# Design review: a 94-residue minibinder on an effector binding domain

Target: MSSREGVWHTRTHKGPYETCESTYLELFASIEKQSLTICGPIREAYPNDPRTVPPEEIITEIFVPVK

Starting binder: GKLDPLKAAIEVFKELTLKDKNGKEFPVEDMGVEVELDKKNKIVVSLHAKDYKKVSKSQLLAVLSVLRKLVKIEDKSGSKKELINFLRAVAKAQ

The two are predicted to dock like this:
């Protein structure tokens, strides 16, 4: 049986944090639909500084390692 | 360093209990919250849960909701005051 190291399921959300939940729910549903399992740390990155941009311009990169 | 106020606030956050969507309490400490800078010096938050099988998606979302607000808070004086005050408000809302 091949043992797969984690791969990343990712989403990029543009907009205020109040709307991020739907992006996560979509990502989780995709992971479940593919019968994958979360296997490591979930990460969020903020490539533009959320303190310096208008809320509608905030970029949130989401990384979920799965196997 | 750039992350010092946020890291200090995260230590306070780890002492909190949050509620999931069903009202069930869980300790933030179980989620393994960390913050770091990536290669481009941008903030990255991560959740190193001790047992991913036992962690519900609702718990993940609750913790991430607080973290996103925390990383947006400007620490004007370097005193961490604004960050700690936010966490106090979160604790009272539980």
């Amino acid at each position: 049986m091949s043992s797969r190291e984690g791969v990343w399921h990712t989403r990029t959300h543009k907009g205020p944090y109040e709307t991020c939940e739907s992006t996560y729910l979509e990502l989780f549903a995709s992971i479940e639909k593919q019968s994958l399992t979360i296997c490591g740390p979930i990460r969020e990155a903020y490539p533009n500084d959320p303190r310096t941009v208008p809320p509608e311009e905030i970029i949130t990169e989401i990384f979920v390692p799965v196997k | 360093g750039k992350l010092d106020p946020l890291k200090a606030a995260i230590e306070v956050f780890k002492e909190l209990t949050l509620k999931d969507k069903n009202g069930k309490e869980f300790p933030v400490e179980d989620m393994g919250v960390e913050v770091e800078l990536d290669k481009k010096n941008k903030i990255v938050v991560s959740l190193h849960a001790k047992d991913y099988k036992k962690v519900s998606k609702s718990q993940l979302l609750a913790v991430l909701s607080v973290l996103r607000k925390l990383v947006k808070i400007e620490d004007k004086s370097g005193s961490k005051k604004e960050l700690i005050n936010f966490l106090r408000a979160v604790a009272k809302a539980q």

The target is the effector binding domain of a bacterial transcription activator from Methanomicrobia; the sequence may be one domain of that protein. Structures and outcomes alike are computed here, not measured, so "better" and "worse" describe predicted interfaces, and whether any of these designs really binds is unknown.

The site on the target has three parts. Helical residues Y17, C20, E21, Y24, L25 and F28 form a largely greasy, aromatic face, with P50 and R51 on another helical stretch. Strand residues G40 to A45 offer a backbone edge as well as two charges, R43 and E44. Loop residues I38 and Y46 to D49 complete it.

The starting binder meets this site with two main elements. Its strand 4 pairs backbone to backbone with the target's strand: I43 with target Y46, V45 with target E44, L47 with target I42. Its helix 2 lies over the target's helical face, with L61, L64 and R68 making much of the contact. Y52, in the loop between them, reaches target residues I38 to P41.

All mutations are in the binder. Each round is compared with the incumbent, the best design so far, and its mutations are carried forward only if it comes out ahead.

## Strand 4 and the loop after it

Round 1 combines V44L/V45Q on strand 4 with K72Y on helix 2. It underperforms the incumbent in silico, and the incumbent stays. Before the change, V44 rests on target R43 and A45, while V45 covers target E44 and Y46 and shares a backbone-to-backbone hydrogen bond with E44. L44 and Q45 make only slight contact, and that bond disappears. Y72 keeps target Y17 but loses P50. Polar glutamine is probably a poor stand-in for greasy valine beside Y46, though the round cannot separate the three mutations.

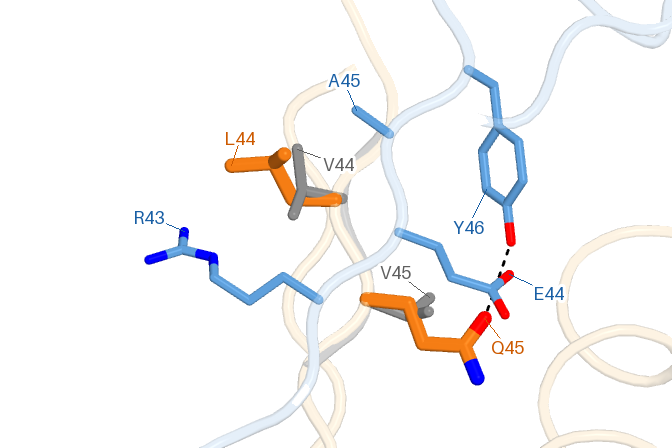
Close-up of V44L/V45Q near target R43, E44, A45 and Y46, with the old side chains gray, the new ones orange and the target's residues blue. These views use one predicted model apiece and draw its polar contacts as dashes; the text counts only contacts that most of the models share.

Round 2 tries L47W/V71L, and it comes out behind in the prediction; neither mutation is kept. W47 preserves the backbone hydrogen bond that L47 makes with target I42 and adds contact with I42 and E44. L71 stays against target Y46, as V71 does. The costs appear next door, where V45 and L64 both lose their contact with target E44. Tryptophan's bulk may disturb these neighbours, which would explain why more contact at position 47 does not help.

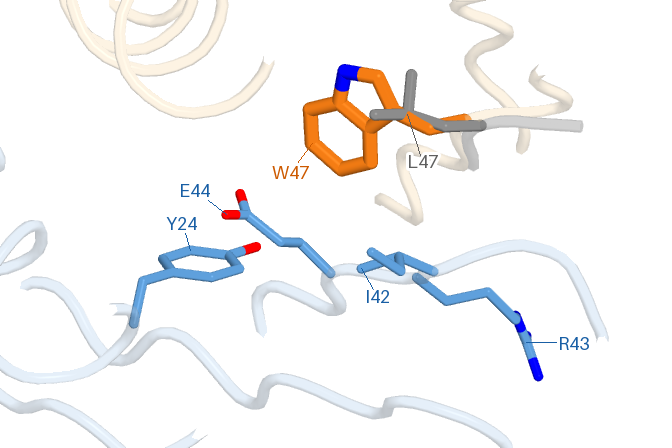
Close-up of L47W near target Y24, I42, R43 and E44.

Round 3 pairs V45A with Y52N. The modelled interaction gets weaker, so the incumbent holds. A45 keeps the backbone hydrogen bond with target E44 but no longer covers E44 or Y46. Y52 starts out packed against target I38, C39, G40 and P41, with its side chain hydrogen-bonded to the backbone of G40; N52 has no lasting contact at all. Asparagine is likely too small to replace the broad aromatic ring, and the trimmed V45 may add to the loss.

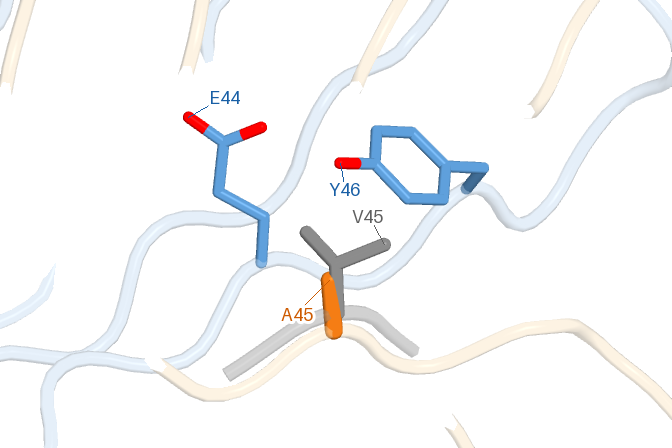
Close-up of V45A near target E44 and Y46.

## Helix 2 over the target's helical face

Round 4 makes L64Y/R68E/I73V, and it is predicted to impair binding by a wide margin. The incumbent stands. L64 normally contacts target Y24 and E44, and R68 touches Y17, C20, Y24 and E44 while forming a salt bridge with E44. I73 only grazes target R51. The mutated complex has no reliable predicted placement, so its new contacts cannot be read. R68E would set an acid near target E44, also an acid, and that repulsion is a plausible contributor.

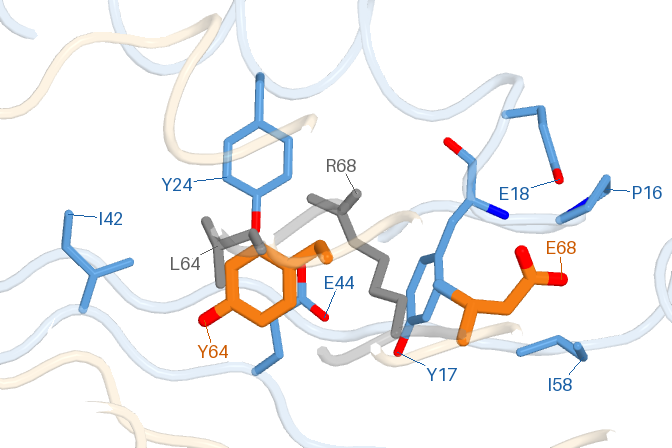
Close-up of L64Y/R68E near target P16, Y17, E18, Y24, I42, E44 and I58.

Round 5 joins V45A, L64I and E74Q. It falls behind the incumbent in silico and is dropped. A45 again keeps its backbone hydrogen bond with target E44 while losing its side-chain contact with E44 and Y46. I64 still meets target Y24 but lets go of E44, and Q74 loses the faint contact E74 has with R51. Elsewhere on strand 4, K42 leaves target P47 and I43 loses its backbone bond with Y46. Alanine's smaller greasy surface is one likely cause among the three mutations.

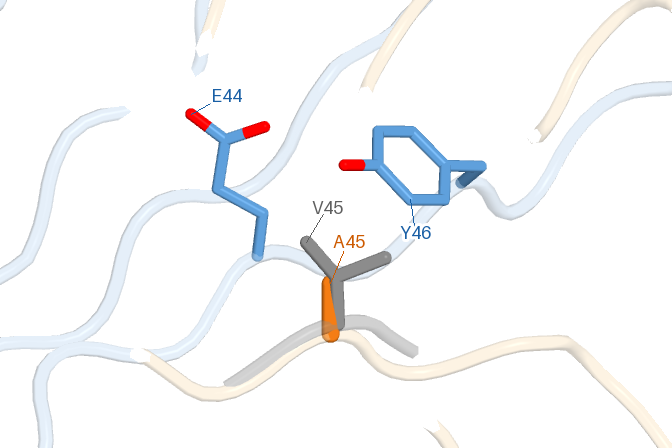
Close-up of V45A near target E44 and Y46.

Round 6 tests R68Y/V71I, for which the prediction is again worse than the incumbent. Y68 keeps target Y17 but gives up C20, Y24 and E44, including the salt bridge. I71 holds target Y46 and gains P50, and the side chain of K72 picks up a hydrogen bond to the backbone of P50. These gains do not rescue the design. Tyrosine brings no positive charge to answer E44, which probably matters here.

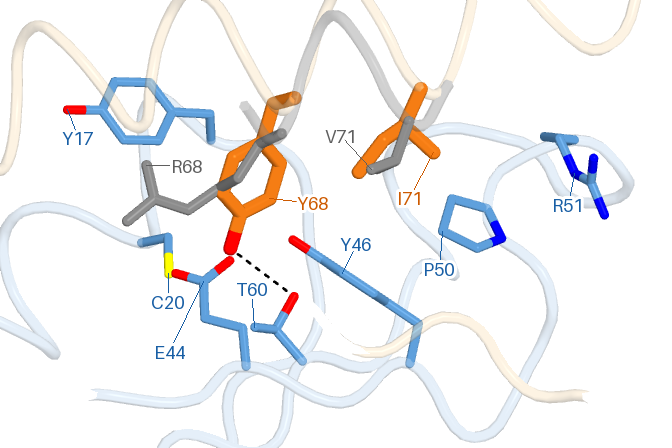
Close-up of R68Y/V71I near target Y17, C20, E44, Y46, P50, R51 and T60.

## Strand 4 beside target I42 and P41

Round 7 introduces L47N/E74L and underperforms the incumbent badly in silico. N47 retains the backbone hydrogen bond with target I42, L74 finds no stable partner, and I43 loses its backbone bond with target Y46. Polar asparagine is probably less at home than leucine beside greasy I42. Even so, the listed contacts change too little to account fully for so large a drop.

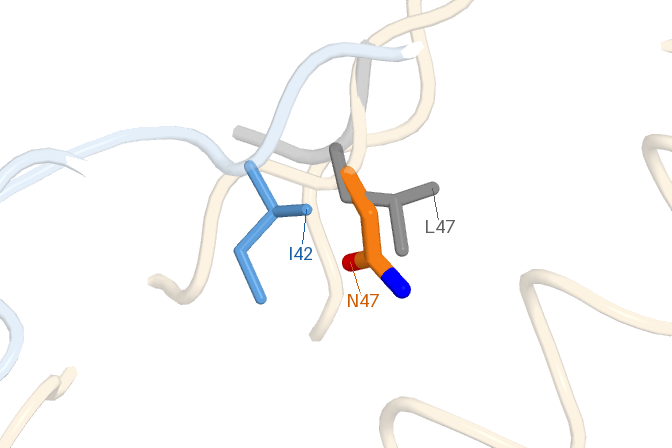
Close-up of L47N near target I42.

Round 8 changes strand 4 with I43P/H48D. It outperforms the incumbent in silico, and both mutations are carried forward. The contacts do not explain why. I43 contacts target Y46 and shares a backbone hydrogen bond with it, whereas P43 merely grazes E44, A45 and Y46. D48 sits against target P41 just as H48 does. L64 gains target I42 but loses E44, and V45 also loses E44. The benefit therefore belongs to the pair, with no visible contact to credit.

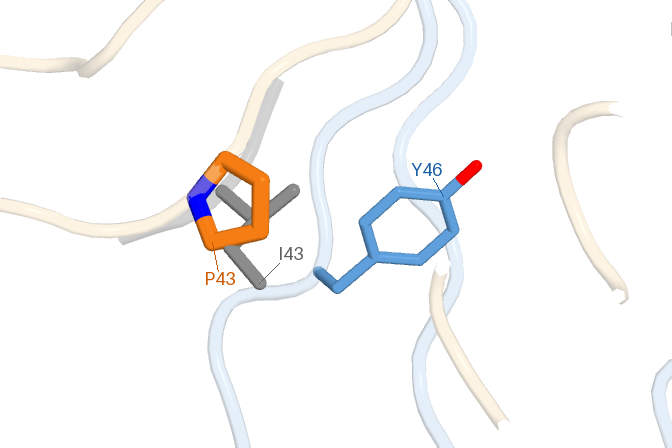
Close-up of I43P near target Y46.

Round 9 starts from that new incumbent and adds L47F/D48N. The modelled interaction becomes much weaker, and the incumbent remains. F47 keeps the backbone bond with target I42 and also packs against its side chain; N48 still meets target P41. Meanwhile V45 loses Y46, L61 loses F28 and L64 loses I42, all on the target. The larger phenylalanine may displace its neighbours, although D48N also removes a negative charge in the same round.

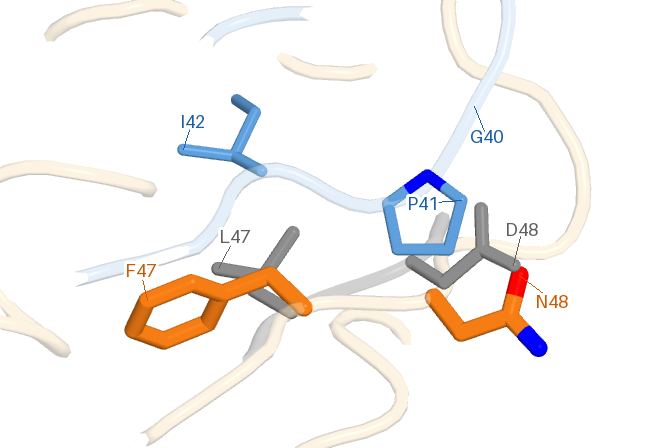
Close-up of L47F/D48N near target G40, P41 and I42.

Round 10 brings together L47S, D48K and Y52S, and it comes out far behind in the prediction. S47 holds the backbone hydrogen bond with target I42, and K48 still touches P41 despite its reversed charge. The clearest loss is at position 52: Y52 contacts target I38 and G40 and hydrogen-bonds through its side chain to the backbone of G40, while S52 does neither. Serine is probably too small to cover that patch, but the other two mutations may share the blame.

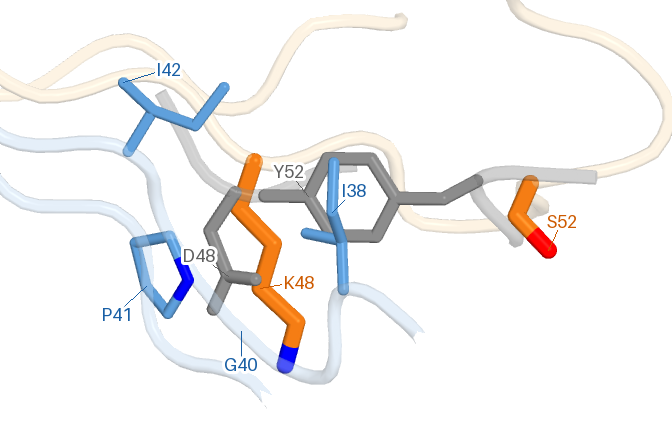
Close-up of L47S/D48K/Y52S near target I38, G40, P41 and I42.

## R68 and target E44

Round 11 combines L47Q with R68E. It is predicted to impair binding severely, leaving the incumbent in place. In that incumbent, R68 contacts target Y17, C20 and Y46 and forms its salt bridge with E44, while L47 bonds to I42 through the backbone. The mutant complex again lacks a dependable predicted arrangement. Swapping arginine for glutamate replaces attraction to E44 with likely repulsion, though L47Q cannot be excluded as a cause.

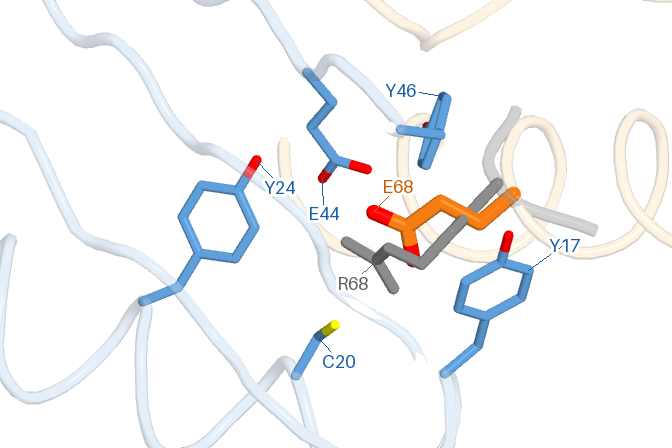
Close-up of R68E, laid onto the earlier design's pose, near target Y17, C20, Y24, E44 and Y46.

Round 12 makes the gentler-looking pair K42Q/R68K, yet in silico it too underperforms by a large margin. K68 keeps the salt bridge with target E44 and the contacts with Y17 and C20, but loses Y46. On strand 4, the side chain of K42 hydrogen-bonds to the backbone of target P47; Q42 only brushes Y46 and P47. Since a positive charge remains at position 68, charge alone cannot explain the result, and either mutation may be responsible.

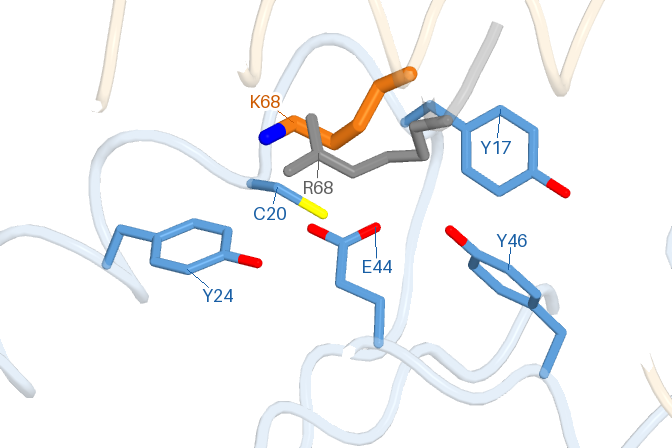
Close-up of R68K near target Y17, C20, Y24, E44 and Y46.

## The end of helix 2, near target P50

Round 13 applies E74Y/D75F. The modelled interaction gets stronger, and the pair joins the incumbent. Neither E74 nor Y74 has a steady partner on the target. D75 contacts target P50 but lies close to D49, which carries the same negative charge. F75 keeps P50, adds Y46 and D49, and retains the hydrogen bond from its backbone to R51. P43 also forms a backbone-to-backbone bond with target Y46. Removing the like charge while adding an aromatic surface is a reasonable explanation.

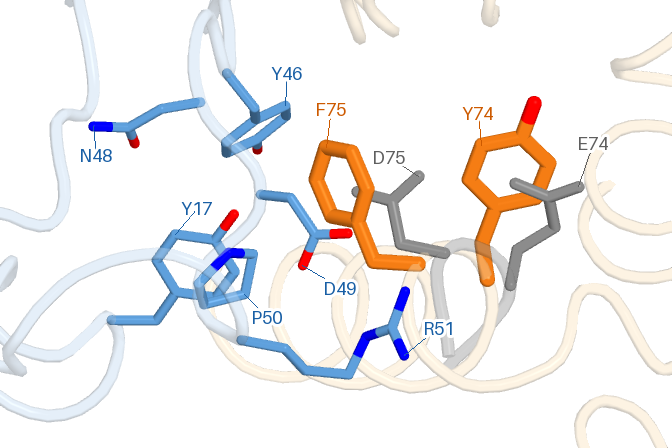
Close-up of E74Y/D75F near target Y17, Y46, N48, D49, P50 and R51.

Round 14 spans two elements, with G32E/E36L on strand 3 and K72A on helix 2. It comes out ahead in the prediction, and all three mutations are carried forward. The contacts give no reason for the gain. E36 loses its salt bridge with target R43 on becoming leucine, and K72 loses one with target E18, though A72 still touches Y17. Residue 32 has no steady target contact before or after. Which mutation helps remains open.

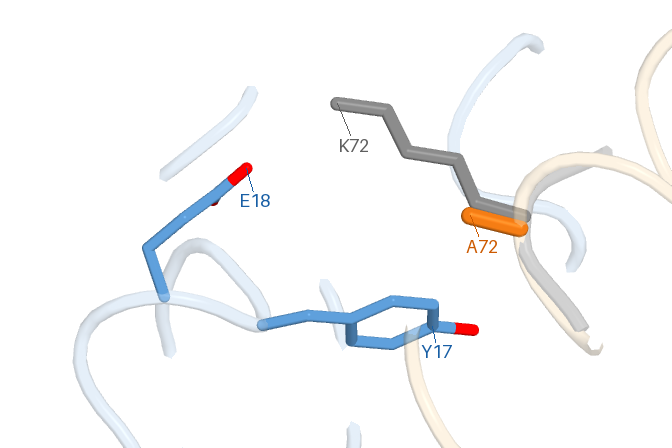
Close-up of K72A near target Y17 and E18.

## From Y52 to the end of helix 2

Round 15 tests Y52L/R68M/K76T against this incumbent and lands far behind it in silico. L52 covers target I38, C39 and G40 but lacks the side-chain hydrogen bond to the backbone of G40. M68 keeps Y17 and C20 and touches E44, yet loses Y46 and the salt bridge. T76 loses contact with target R51, including the backbone hydrogen bond K76 makes. Uncharged methionine cannot replace arginine's attraction to E44, a likely part of the loss.

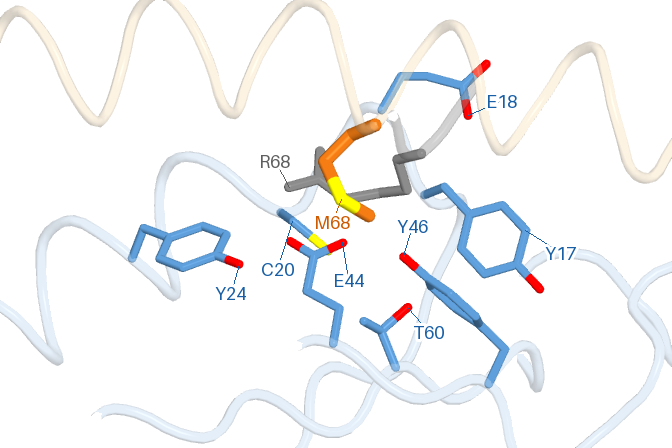
Close-up of R68M near target Y17, E18, C20, Y24, E44, Y46 and T60.

Round 16 repeats R68M, now with F75V, and is again predicted to be much worse than the incumbent. M68 contacts target Y17, C20, Y24 and E44, still without a salt bridge. V75 keeps P50 and touches R51, but loses Y46, D49 and the backbone hydrogen bond to R51. Valine is smaller than phenylalanine and not aromatic, so it probably covers this corner less well. The loss of charge at position 68 may count equally.

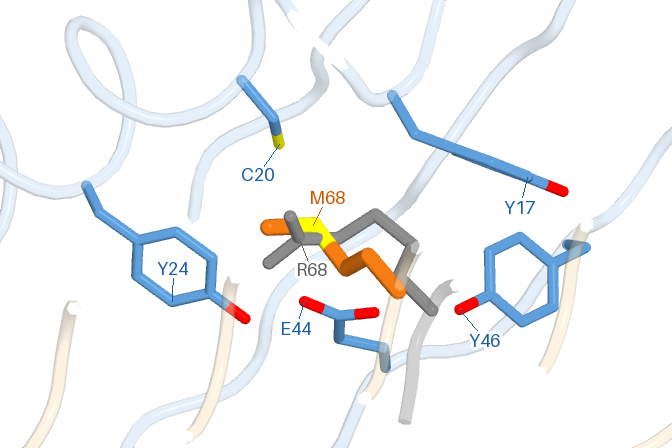
Close-up of R68M near target Y17, C20, Y24, E44 and Y46.

Round 17 pairs K57H with L64Y, and the prediction drops sharply. H57 stays against target F28, as K57 does. L64 contacts target Y24, I42 and E44; Y64 keeps E44 and gains a side-chain hydrogen bond to the backbone of I42, but leaves Y24. That new bond apparently does not repay the greasy contact lost with leucine. V45 also loses target E44.

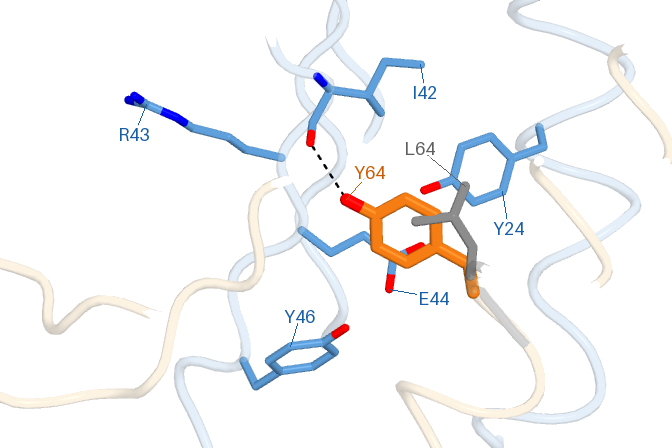
Close-up of L64Y near target Y24, I42, R43, E44 and Y46.

Round 18 combines K57V and F75Y. It is predicted to bind less well than the incumbent, which stays. V57 remains on target F28. Y75 keeps D49, P50 and the backbone bond to R51, adds N48, and hydrogen-bonds through its side chain to the backbone of Y46 rather than packing against it. Nearby, K76 loses its backbone bond to R51 and L61 loses F28. Tyrosine's added polarity may suit this spot less, but the mixed contacts do not settle the matter.

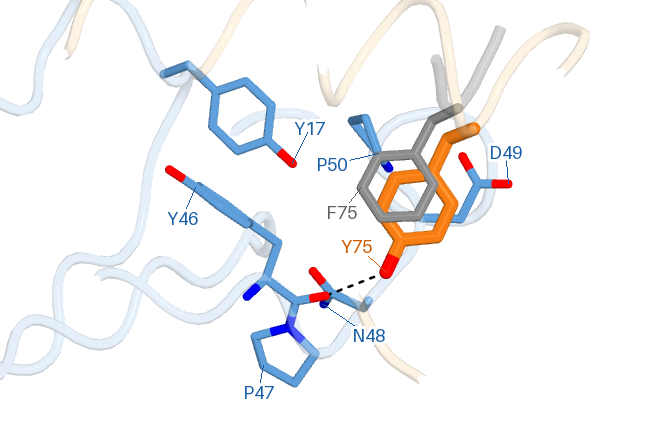
Close-up of F75Y near target Y17, Y46, P47, N48, D49 and P50.

## V45 and D48 on strand 4

Round 19 makes V45K/D48V and underperforms the incumbent by a wide margin in silico. K45 only grazes target R43, E44 and Y46, and the backbone bond with E44 is gone. V48 brushes P41 and loses G40. P43 also loses its backbone bond with target Y46. R68 gains a side-chain hydrogen bond to the backbone of Y17, which does not compensate. A charged lysine is probably a poor replacement for greasy valine at position 45, with D48V a possible second cause.

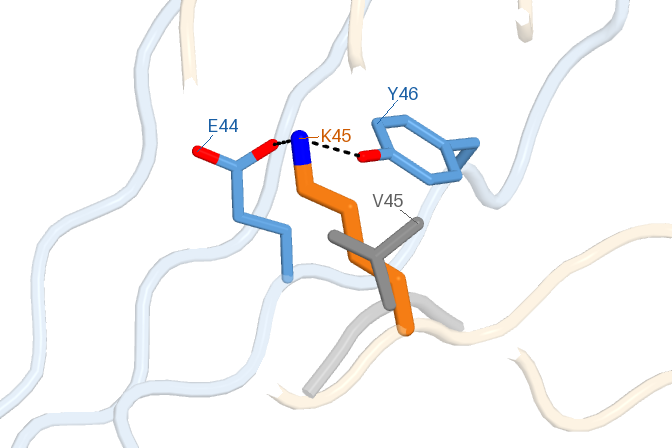
Close-up of V45K near target E44 and Y46.

## The final design

The overall best is the incumbent from round 14, carrying I43P/H48D, E74Y/D75F and G32E/E36L/K72A. It is predicted to be far better than the starting binder, with a confidently modelled interface.

Final binder: GKLDPLKAAIEVFKELTLKDKNGKEFPVEDMEVEVLLDKKNKPVVSLDAKDYKKVSKSQLLAVLSVLRKLVAIYFKSGSKKELINFLRAVAKAQ

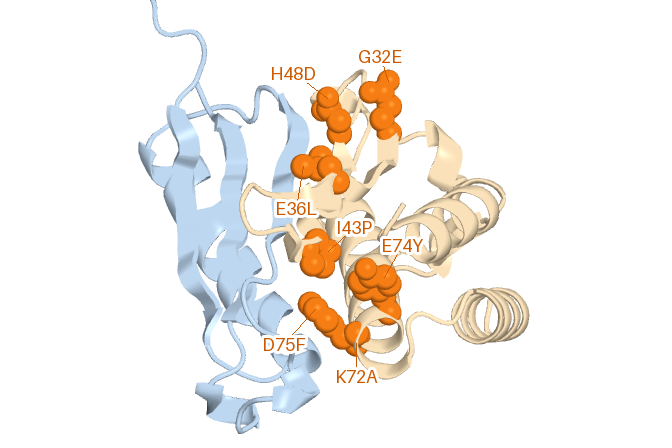
The whole final complex, with the target pale blue, the binder pale orange and the side chains that differ from the start shown as orange spheres.

## What this target wants from a binder

The predictions favor a strand that pairs with the target's edge and a helix that covers its aromatic face. On the strand, position 45 calls for a compact, greasy side chain: valine stays while alanine, glutamine and lysine all sit in losing rounds. Position 47 favors leucine over both larger aromatics and polar residues, even though most replacements keep the backbone bond with target I42. Aspartate at 48 does better than the alternatives tried, but always alongside other mutations. Lysine at 42 looks worth keeping beside target P47.

In the loop, tyrosine at 52 offers both a broad surface and a hydrogen bond to the backbone of target G40; asparagine, serine and leucine each lose at least the bond.

On the helix, position 64 favors leucine against target Y24, and 68 favors arginine. Glutamate, tyrosine and methionine lose the salt bridge with target E44 or risk repulsion, and lysine's failure hints that arginine's wider contacts matter too. At 75, phenylalanine is the best choice tried beside target Y46, D49 and P50.

The things to avoid are an acid facing target E44, a negative charge beside target D49, and extra bulk at 47 added simply to gain contact. Nearly every lesson comes from combined mutations, so single changes at 47, 48 and 68 would sharpen them most. The gains at 43, 32, 36 and 72 have no clear explanation in the contacts, and are best kept as found rather than turned into rules.